Substitutions in a nanobody designed against an ArsR family transcriptional regulator

Target, an ArsR family transcriptional regulator from Enterobacterales: MIDDILTQDQCLVIVRSLNDYHGELNESVFQDCLEAYGHKVSRACVRVLLAWLAKQDLLRLDTLPGGYLVAHLCGSGQEVAEGRATVLGVKKPRRR

Starting nanobody (VHH): QVQLVESGGGLVQAEGSLRLSCLVSGDLFSYSLMGWYRQAPGKQREFVARILWRGKINYADSVRGRFTISKDNSKKTLYLQMGSLQPEDTAVYYCRLAGGGEYWGQGTQVTVSS

Co-folded model of the target and the binder:
């Protein structure tokens, strides 16, 4: 589904950001992180990306009161964020 | 419990400088997205600057080159150094700390006279 390299980079930003923040982030932070890395996307787009990543078992989503999302990193998502695993549709991290 | 206390606002002449401070109580300082937002009368709150956990910094285009965000982990304080201030920078400035939760300060007024 995600064949676009720009979207694959957005997914990588999401997974790495979640890893950087100890595995738990609300949806507004992902939009901020994406913007900081040059991706100006809507909140609706962020939600689509989060749903897809959850379907890949890289993270899990909770819906809090008020309807906004909080993501929790799965072990497989941590492996992808740290460059130890790859998932089709998520851009590979650059080597350091 | 996390509390954010802004200080350093005030009245300044155009082309002047101010430094805002945001003192963070609690343990989340080192592991949260931190940033500054502002709201002018009759306008929506807008992004000014943010610093990510890895130290990546992002500025709104309107302030790039004039404002500098930084933090001091030992003092648990976020800073915004504002230079070359213009009347359109007049606003209430808010400190934000976000992760799984979201926290805002009460704001500090910055007024730039022409």
């Amino acid at each position: 589904m995600i064949d676009d390299i720009l979207t694959q980079d957005q997914c990588l930003v999401i997974v790495r950001s979640l890893n950087d923040y100890h595995g738990e982030l609300n949806e507004s932070v992902f939009q901020d992180c994406l913007e900081a890395y040059g991706h100006k996307v809507s909140r609706a787009c962020v939600r689509v990306l989060l749903a897809w990543l959850a379907k890949q078992d890289l993270l899990r989503l909770d819906t809090l009161p008020g309807g906004y999302l909080v993501a929790h990193l799965c072990g497989s998502g941590q492996e992808v964020a740290e460059g130890r695993a790859t998932v089709l549709g998520v851009k590979k991290p650059r080597r350091r | 419990q996390v509390q954010l206390v802004e200080s350093g606002g005030g009245l300044v002449q155009a082309e002047g400088s101010l430094r805002l401070s945001c003192l963070v109580s609690g343990d989340l300082f080192s592991y949260s997205l931190m940033g500054w937002y502002r709201q002018a009368p009759g306008k929506q709150r807008e992004f000014v600057a943010r610093i990510l956990w890895r130290g990546k910094i992002n500025y709104a285009d309107s302030v790039r080159g004039r404002f500098t965000i930084s933090k001091d982990n030992s003092k648990k304080t976020l800073y915004l150094q504002m230079g070359s201030l213009q009347p359109e920078d007049t606003a209430v400035y808010y400190c934000r700390l976000a992760g799984g939760g979201e926290y805002w300060g009460q704001g500090t007024q910055v007024t730039v006279s022409s």

The site is largely helical, comprising target Arg16, Asp20, Tyr21, Ser28, Val29, Asp32, Cys33, Glu35, Ala36 and Tyr37. Loop residue His22 and strand residues Glu24, Leu25, Asn26, Tyr68 and Val70 complete it. Nanobody numbering is sequential along the chain rather than by an antibody scheme.

All structures, and every gain, loss or lack of change described here, are computed rather than measured. Each step is compared with the parent sequence, the best design up to that point. Substitutions are always in the nanobody.

Step 1. Trp53 to Ala. This CDR2 tryptophan rests against target Asp20 and Tyr21, with a backbone hydrogen bond to the latter. The result is a large predicted gain, and the variant becomes the parent sequence. Alanine keeps those contacts, suggesting that the indole is unnecessary bulk. Elsewhere, nanobody Glu102 gains a hydrogen bond to target Asn26, while nanobody Leu33 and Leu52 lose touch with target Asp32 and Tyr37, respectively.

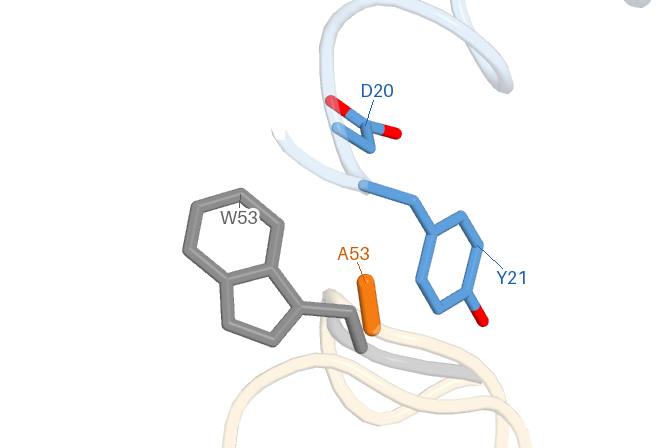
Trp53 to Ala beside target Asp20 and Tyr21, with the old side chain gray, the new one orange and target residues blue. These views use one predicted model apiece and draw its polar contacts as dashes; some don't hold up in repeat predictions, and the text doesn't count them.

Step 2. Leu52 to Ala. The CDR2 leucine lies against target Cys33 and Ala36. The variant scores far below the parent sequence and has no reliable modelled pose. A methyl group probably cannot cover this nonpolar stretch of helix as leucine does.

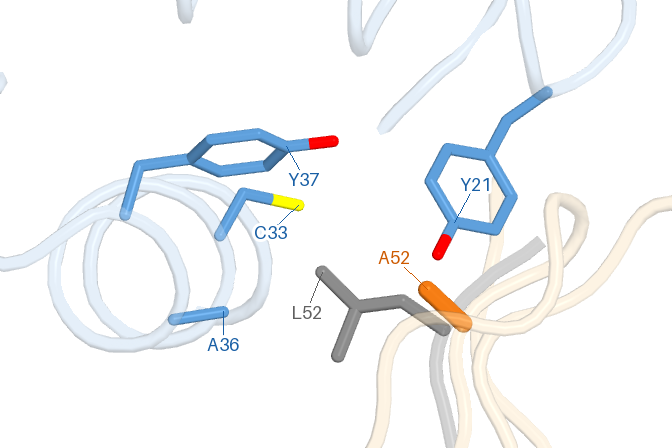
Leu52 to Ala, with target Tyr21, Cys33, Ala36 and Tyr37.

Step 3. Leu33 to Ile and Gly101 to Asn. Leu33, in CDR1, contacts target Tyr21 and Val29; Gly101, in CDR3, makes a backbone hydrogen bond to target Asn26. The predicted effect is strongly negative, and the complex cannot be modelled with confidence. Isoleucine branches nearer the backbone and may fit poorly, or asparagine may disturb the loop; the pair does not separate these explanations.

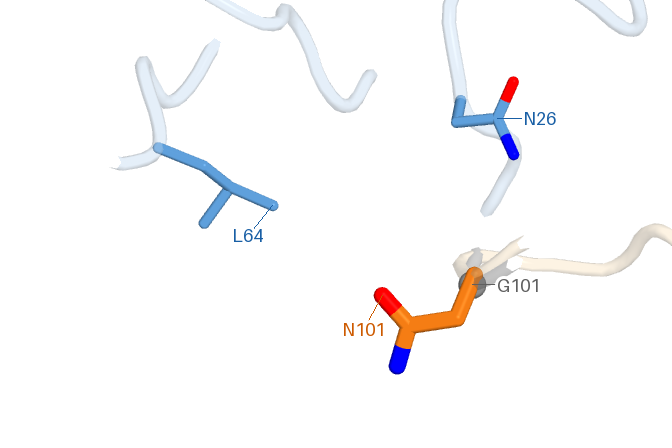
Gly101 to Asn near target Asn26 and Leu64, with the variant superposed on the parent pose.

Step 4. Tyr31 to Ile and Gly99 to Lys. Tyr31, in CDR1, touches target His22, and Gly99, in CDR3, hydrogen-bonds through its backbone to target Asn26. The pair is expected to help and is carried forward. Ile31 still meets His22. Lys99 retains the backbone bonding and adds a salt bridge to target Glu24 and hydrogen bonds to the target backbone at Tyr21 and Glu24. Nanobody Gly100 also bonds to Asn26. An amine suits this acidic, carbonyl-lined spot, although neither substitution is tested alone.

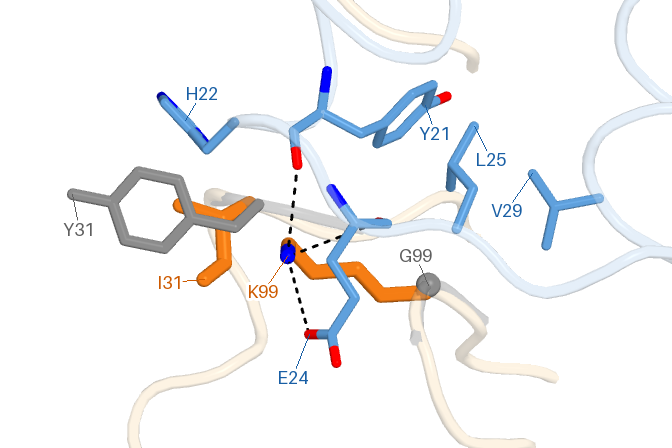
Gly99 to Lys and Tyr31 to Ile, with target Tyr21, His22, Glu24, Leu25 and Val29.

Step 5. Arg50 to Lys. The CDR2 arginine lies on target Asp32 and forms salt bridges with it and Glu35. A predicted loss follows. Lysine keeps the salt bridges and adds a hydrogen bond to the Asp32 backbone, and nanobody Leu33 regains contact with Asp32. The contacts do not explain the loss, though arginine's broader charged group may span the acids better.

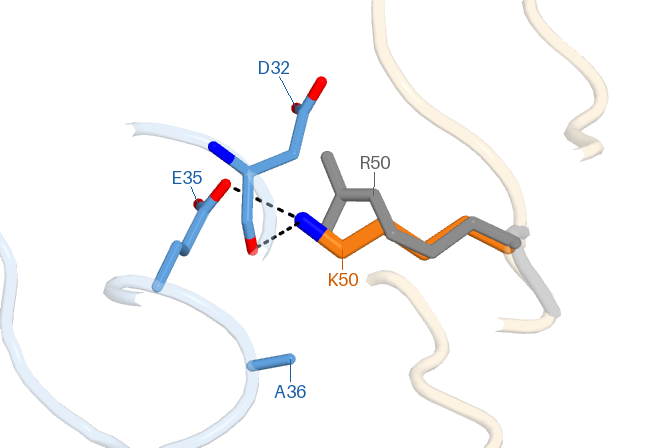
Arg50 to Lys, with target Asp32, Glu35 and Ala36.

Step 6. Gly100 to Asp. The backbone of this CDR3 glycine hydrogen-bonds to target Asn26. The substitution is expected to hurt greatly. Aspartate loses that bond and presses against target Glu24, whose salt bridge with nanobody Lys99 disappears. Repulsion between the carboxylates is the likely cause.

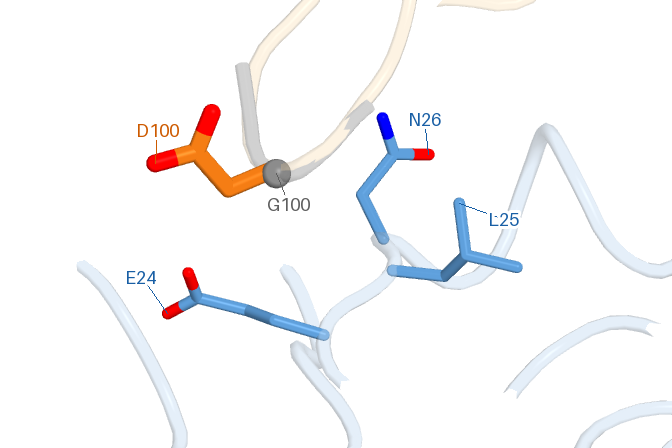
Gly100 to Asp, with target Glu24, Leu25 and Asn26.

Step 7. Leu33 to Phe and Glu102 to Lys. Leu33 sits on target Tyr21 and Val29, while Glu102, in CDR3, hydrogen-bonds to target Asn26 and Ser28. The variant scores below the parent sequence. Phe33 keeps the packing and reaches target Asp32, as does a new hydrogen bond from the nanobody's own Tyr37. Lys102, however, only grazes its partners, and nanobody Lys99 loses a backbone bond to Asn26. The lost polar contacts plausibly outweigh the additions.

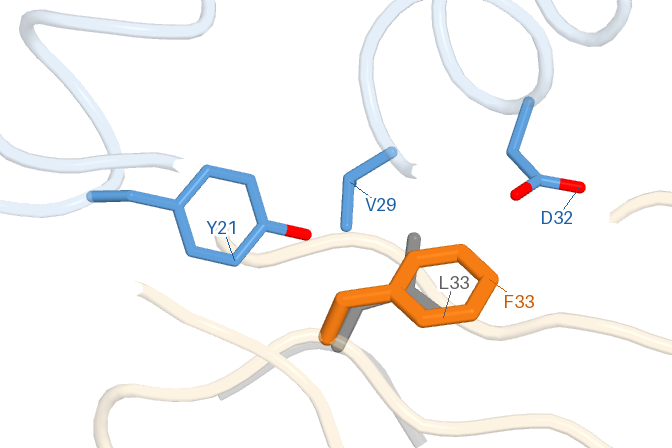
Leu33 to Phe, with target Tyr21, Val29 and Asp32.

Step 8. Arg96 to Thr. This CDR3 arginine hydrogen-bonds to target Ser28 and forms a salt bridge with Asp32. The predicted loss is large, and no dependable pose emerges. Short, neutral threonine presumably can neither reach these residues nor offset the aspartate's charge.

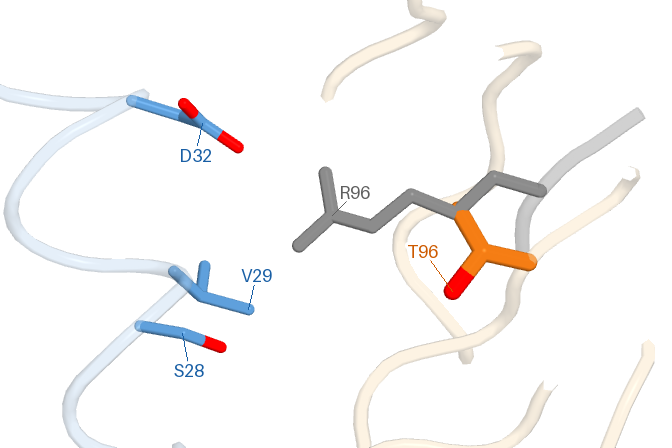
Arg96 to Thr, with target Ser28, Val29 and Asp32.

Step 9. Ala98 to Arg and Glu102 to Ala. Ala98, in CDR3, just brushes target Val29; Glu102 bonds to target Asn26 and Ser28. Together they have a strongly negative predicted effect, leaving the binding mode uncertain. Arginine may crowd the helix, and alanine lacks the glutamate's hydrogen-bond acceptors. Either could be responsible.

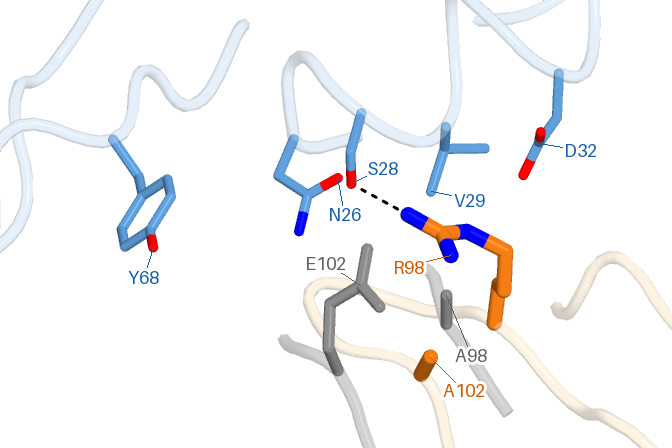
Ala98 to Arg and Glu102 to Ala, with target Asn26, Ser28, Val29, Asp32 and Tyr68.

Step 10. Asn58 to Asp and Gly100 to Val. Asn58, in CDR2, touches target Ala36, and Gly100 has its backbone bond to target Asn26. This variant scores above the parent sequence and replaces it. Asp58 stays on Ala36. Val100 keeps the backbone bond and packs against target Glu24 and Val70, while nanobody Leu33 and Lys99 pick up contact with target Asp32 and Tyr21, respectively. Valine plausibly adds nonpolar contact without the repulsion inferred for Asp100, but Asp58 may also contribute.

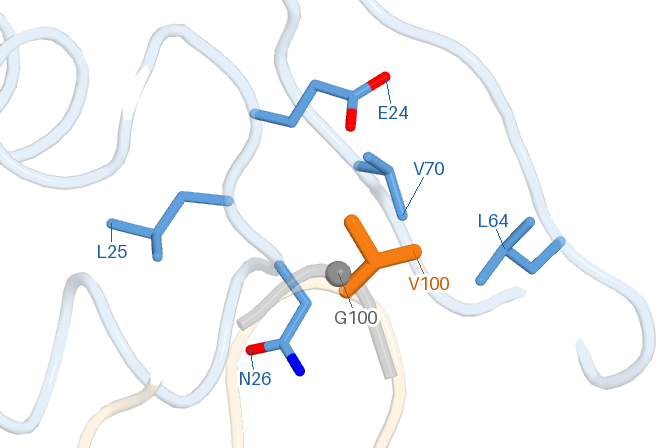
Gly100 to Val, with target Glu24, Leu25, Asn26, Leu64 and Val70.

Step 11. Ile31 to Arg and Lys99 to Gly. Ile31 meets target His22; Lys99 engages target Tyr21, Glu24 and Asn26. The pair is expected to hurt. Arg31 still touches His22, but Gly99 preserves only the backbone bonding to Asn26, and nanobody Glu102 loses its bond to that residue. Nanobody Arg54 also moves away from the like-charged target Arg16. The result fits a useful role for the lysine side chain without isolating it.

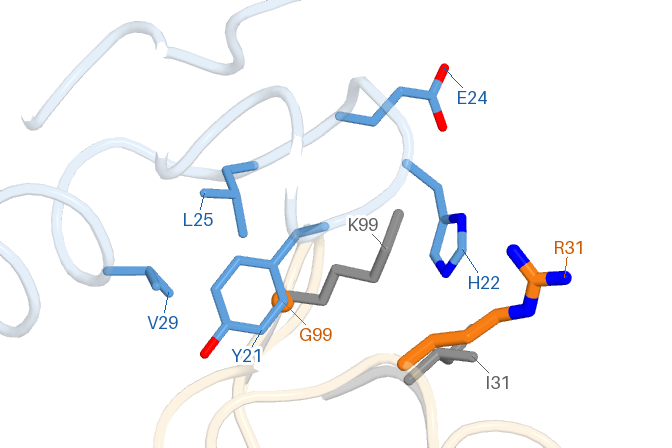
Lys99 to Gly and Ile31 to Arg, with target Tyr21, His22, Glu24, Leu25 and Val29.

Step 12. Arg50 to Pro and Arg96 to Thr. Both arginines pair with target Asp32, with Arg50 also reaching Glu35 and Arg96 reaching Ser28. The variant scores far below the parent sequence and yields no trustworthy pose. The acidic patch loses its countercharges, and proline may distort the nanobody strand. Thr96 alone gives a large predicted loss in step 8, so proline's share is unknown.

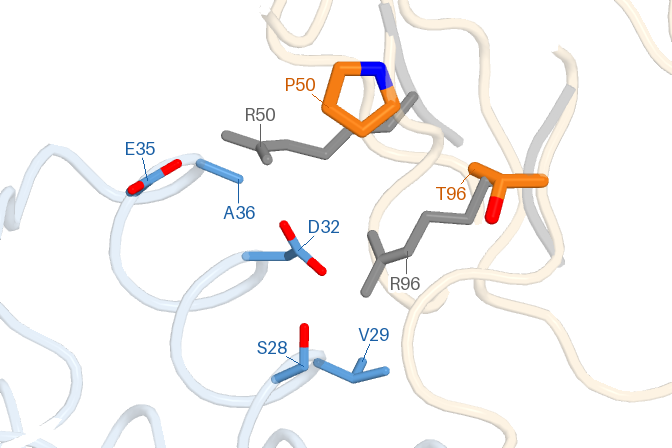
Arg50 to Pro and Arg96 to Thr, superposed on the parent pose, with target Ser28, Val29, Asp32, Glu35 and Ala36.

Step 13. Ser32 to Gly and Leu33 to Met. In CDR1, Ser32 grazes target Tyr21, and Leu33 lies on target Tyr21, Val29 and Asp32. The predicted effect is about neutral, so the parent sequence stands. Both new residues reproduce the old contacts, although nanobody Glu102 loses its bond to target Ser28. Flexible, nonpolar methionine appears able to fill leucine's space.

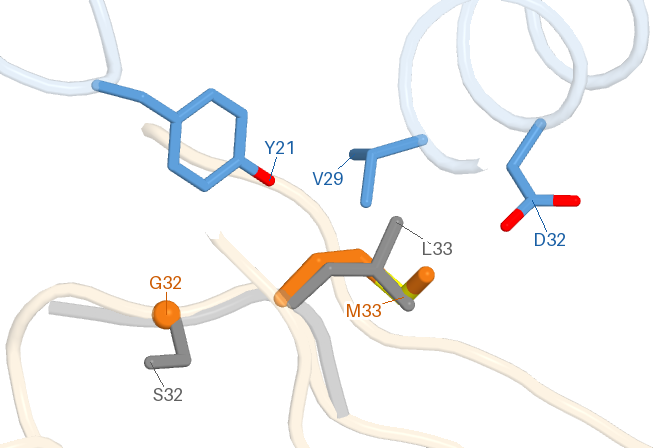
Leu33 to Met and Ser32 to Gly, with target Tyr21, Val29 and Asp32.

Step 14. Lys56 to Leu and Gly101 to Arg. Lys56, in CDR2, rests on target Ala36 and Tyr37; Gly101 now only skims target Asn26. The variant scores about level with the parent sequence and is not adopted. Leu56 keeps the Tyr37 contact, and Arg101 lightly touches target Asn26 and Leu64. Nanobody Leu33 loses contact with target Asp32, and Glu102 its bond to Asn26. Neither position seems to depend on a particular charge, unless opposing effects cancel.

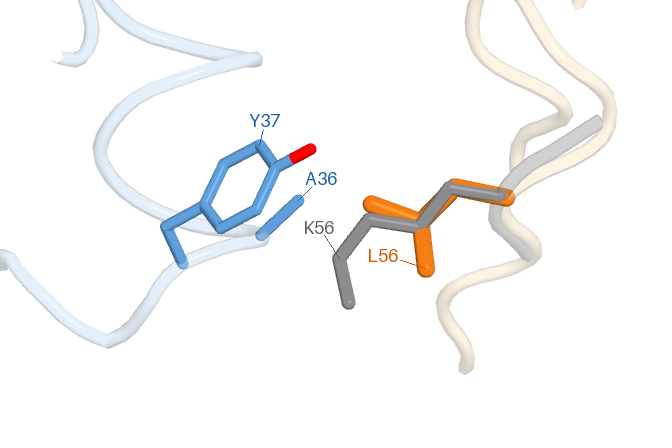
Lys56 to Leu, with target Ala36 and Tyr37.

Step 15. Arg96 to Glu. The arginine engages target Ser28 and Asp32. A large predicted loss results, with no credible pose. Glutamate would put a negative charge beside Asp32. Taken with step 8, this suggests that the position needs a long, positive side chain.

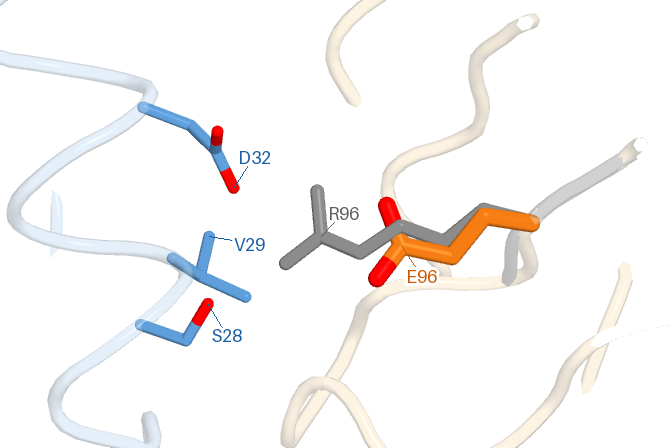
Arg96 to Glu, superposed on the parent pose, with target Ser28, Val29 and Asp32.

Step 16. Leu33 to Lys and Leu52 to Gln. Leu33 covers target Tyr21, Val29 and Asp32, and Leu52 covers target Cys33 and Ala36. The pair is expected to hurt severely, and the nanobody cannot be placed reliably. Both substitutions bring polar groups onto a mostly nonpolar surface, where shedding water is probably costly.

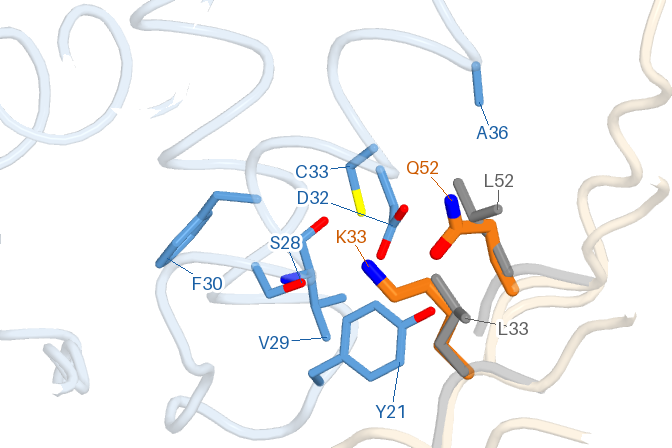
Leu33 to Lys and Leu52 to Gln, superposed on the parent pose, with target Tyr21, Ser28, Val29, Phe30, Asp32, Cys33 and Ala36.

Step 17. Leu33 to Lys and Glu102 to Tyr. Leu33 has the same partners as in step 16, and Glu102 now hydrogen-bonds to target Asn26, Ser28 and Tyr68. The predicted effect is strongly negative, and the pose is unresolved. Lysine may bury a charge against target Tyr21 and Val29, while tyrosine is unlikely to reproduce the carboxylate's bonds. Their contributions cannot be separated.

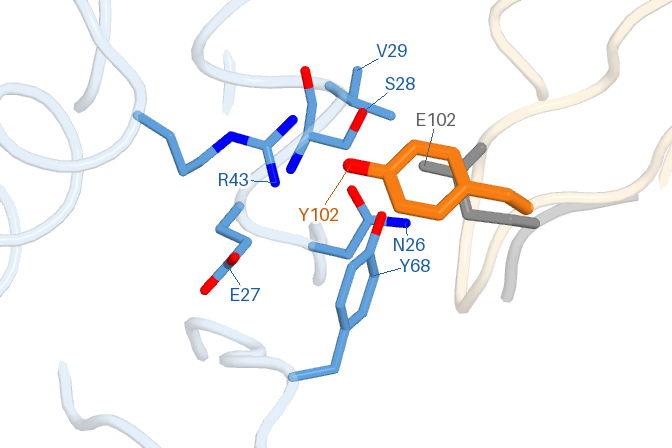
Glu102 to Tyr, superposed on the parent pose, with target Asn26, Glu27, Ser28, Val29, Arg43 and Tyr68.

Step 18. Ser32 to Ile and Ala53 to Phe. Ser32 lightly touches target Tyr21; Ala53 contacts target Asp20 and Tyr21 and makes a backbone bond to the latter. The outcome is a predicted loss. These contacts persist, but nanobody Lys99 loses its salt bridge and hydrogen bond to target Glu24, and nanobody Arg54 drifts from target Arg16. Added bulk may shift the nanobody, consistent with step 1, though Ile32 could share responsibility.

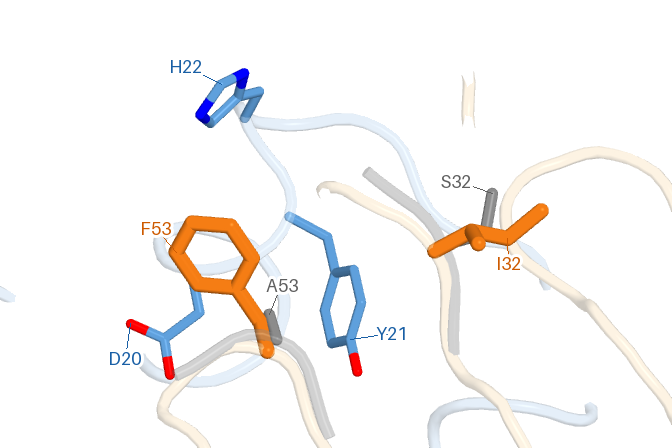
Ala53 to Phe and Ser32 to Ile, with target Asp20, Tyr21 and His22.

Step 19. Lys56 to Leu and Glu102 to Phe. Lys56 lies on target Ala36 and Tyr37, and Glu102 bonds to target Asn26, Ser28 and Tyr68. The variant scores far below the parent sequence. Leu56 keeps the lysine's contacts, whereas Phe102 merely rests against Asn26 and Ser28. Nanobody Arg96 loses its bond to Ser28, and Leu33 and Lys99 lose packing on target Asp32 and Tyr21, respectively. Because Leu56 is tolerated in step 14, phenylalanine's inability to accept these hydrogen bonds is the likelier cause.

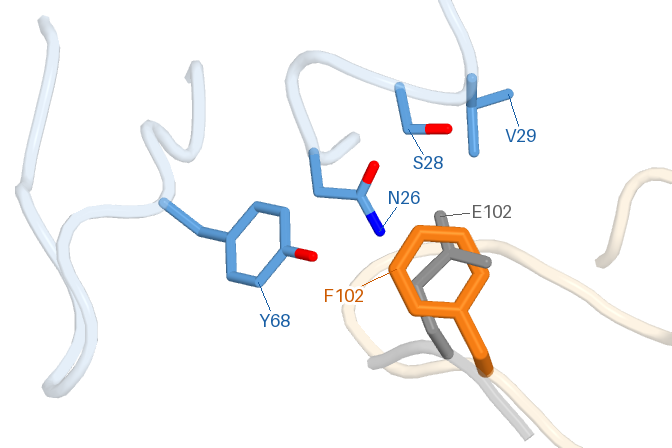
Glu102 to Phe, with target Asn26, Ser28, Val29 and Tyr68.

The best design is that of step 10, carrying Tyr31 to Ile, Trp53 to Ala, Asn58 to Asp, Gly99 to Lys and Gly100 to Val. It scores far above the starting nanobody, and its interface is predicted with confidence.

Final nanobody: QVQLVESGGGLVQAEGSLRLSCLVSGDLFSISLMGWYRQAPGKQREFVARILARGKIDYADSVRGRFTISKDNSKKTLYLQMGSLQPEDTAVYYCRLAKVGEYWGQGTQVTVSS

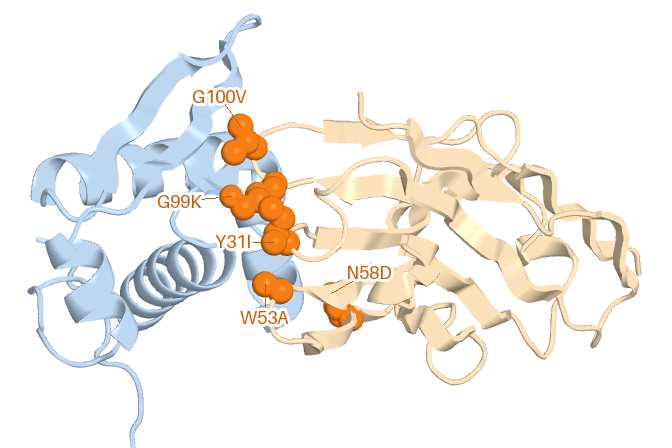
The final complex, with the target pale blue, the nanobody pale orange and the side chains that differ from the start as orange spheres.

The predictions favor a binder that meets this target's acids with positive charge. Nanobody Arg50 and Arg96 serve the patch around target Asp32, and Lys99 pairs with target Glu24. Arg54 pairs with target Asp20 but is never varied. The nonpolar surface of target Tyr21, Val29, Cys33 and Ala36 favors leucine at nanobody positions 33 and 52, with methionine apparently tolerated at 33. Position 53 does best small. Along the target strand, the models favor CDR3 backbone bonds to Asn26, valine at nanobody position 100 and glutamate at 102, although the evidence for these side chains comes from paired substitutions.

The predictions disfavor acids at nanobody positions 96 and 100, lysine in place of Arg50, and truncation of Leu52 or Arg96. They also argue against large aromatic rings at position 53 and, less directly, against polar residues at 33 and 52 or the loss of the carboxylate at 102.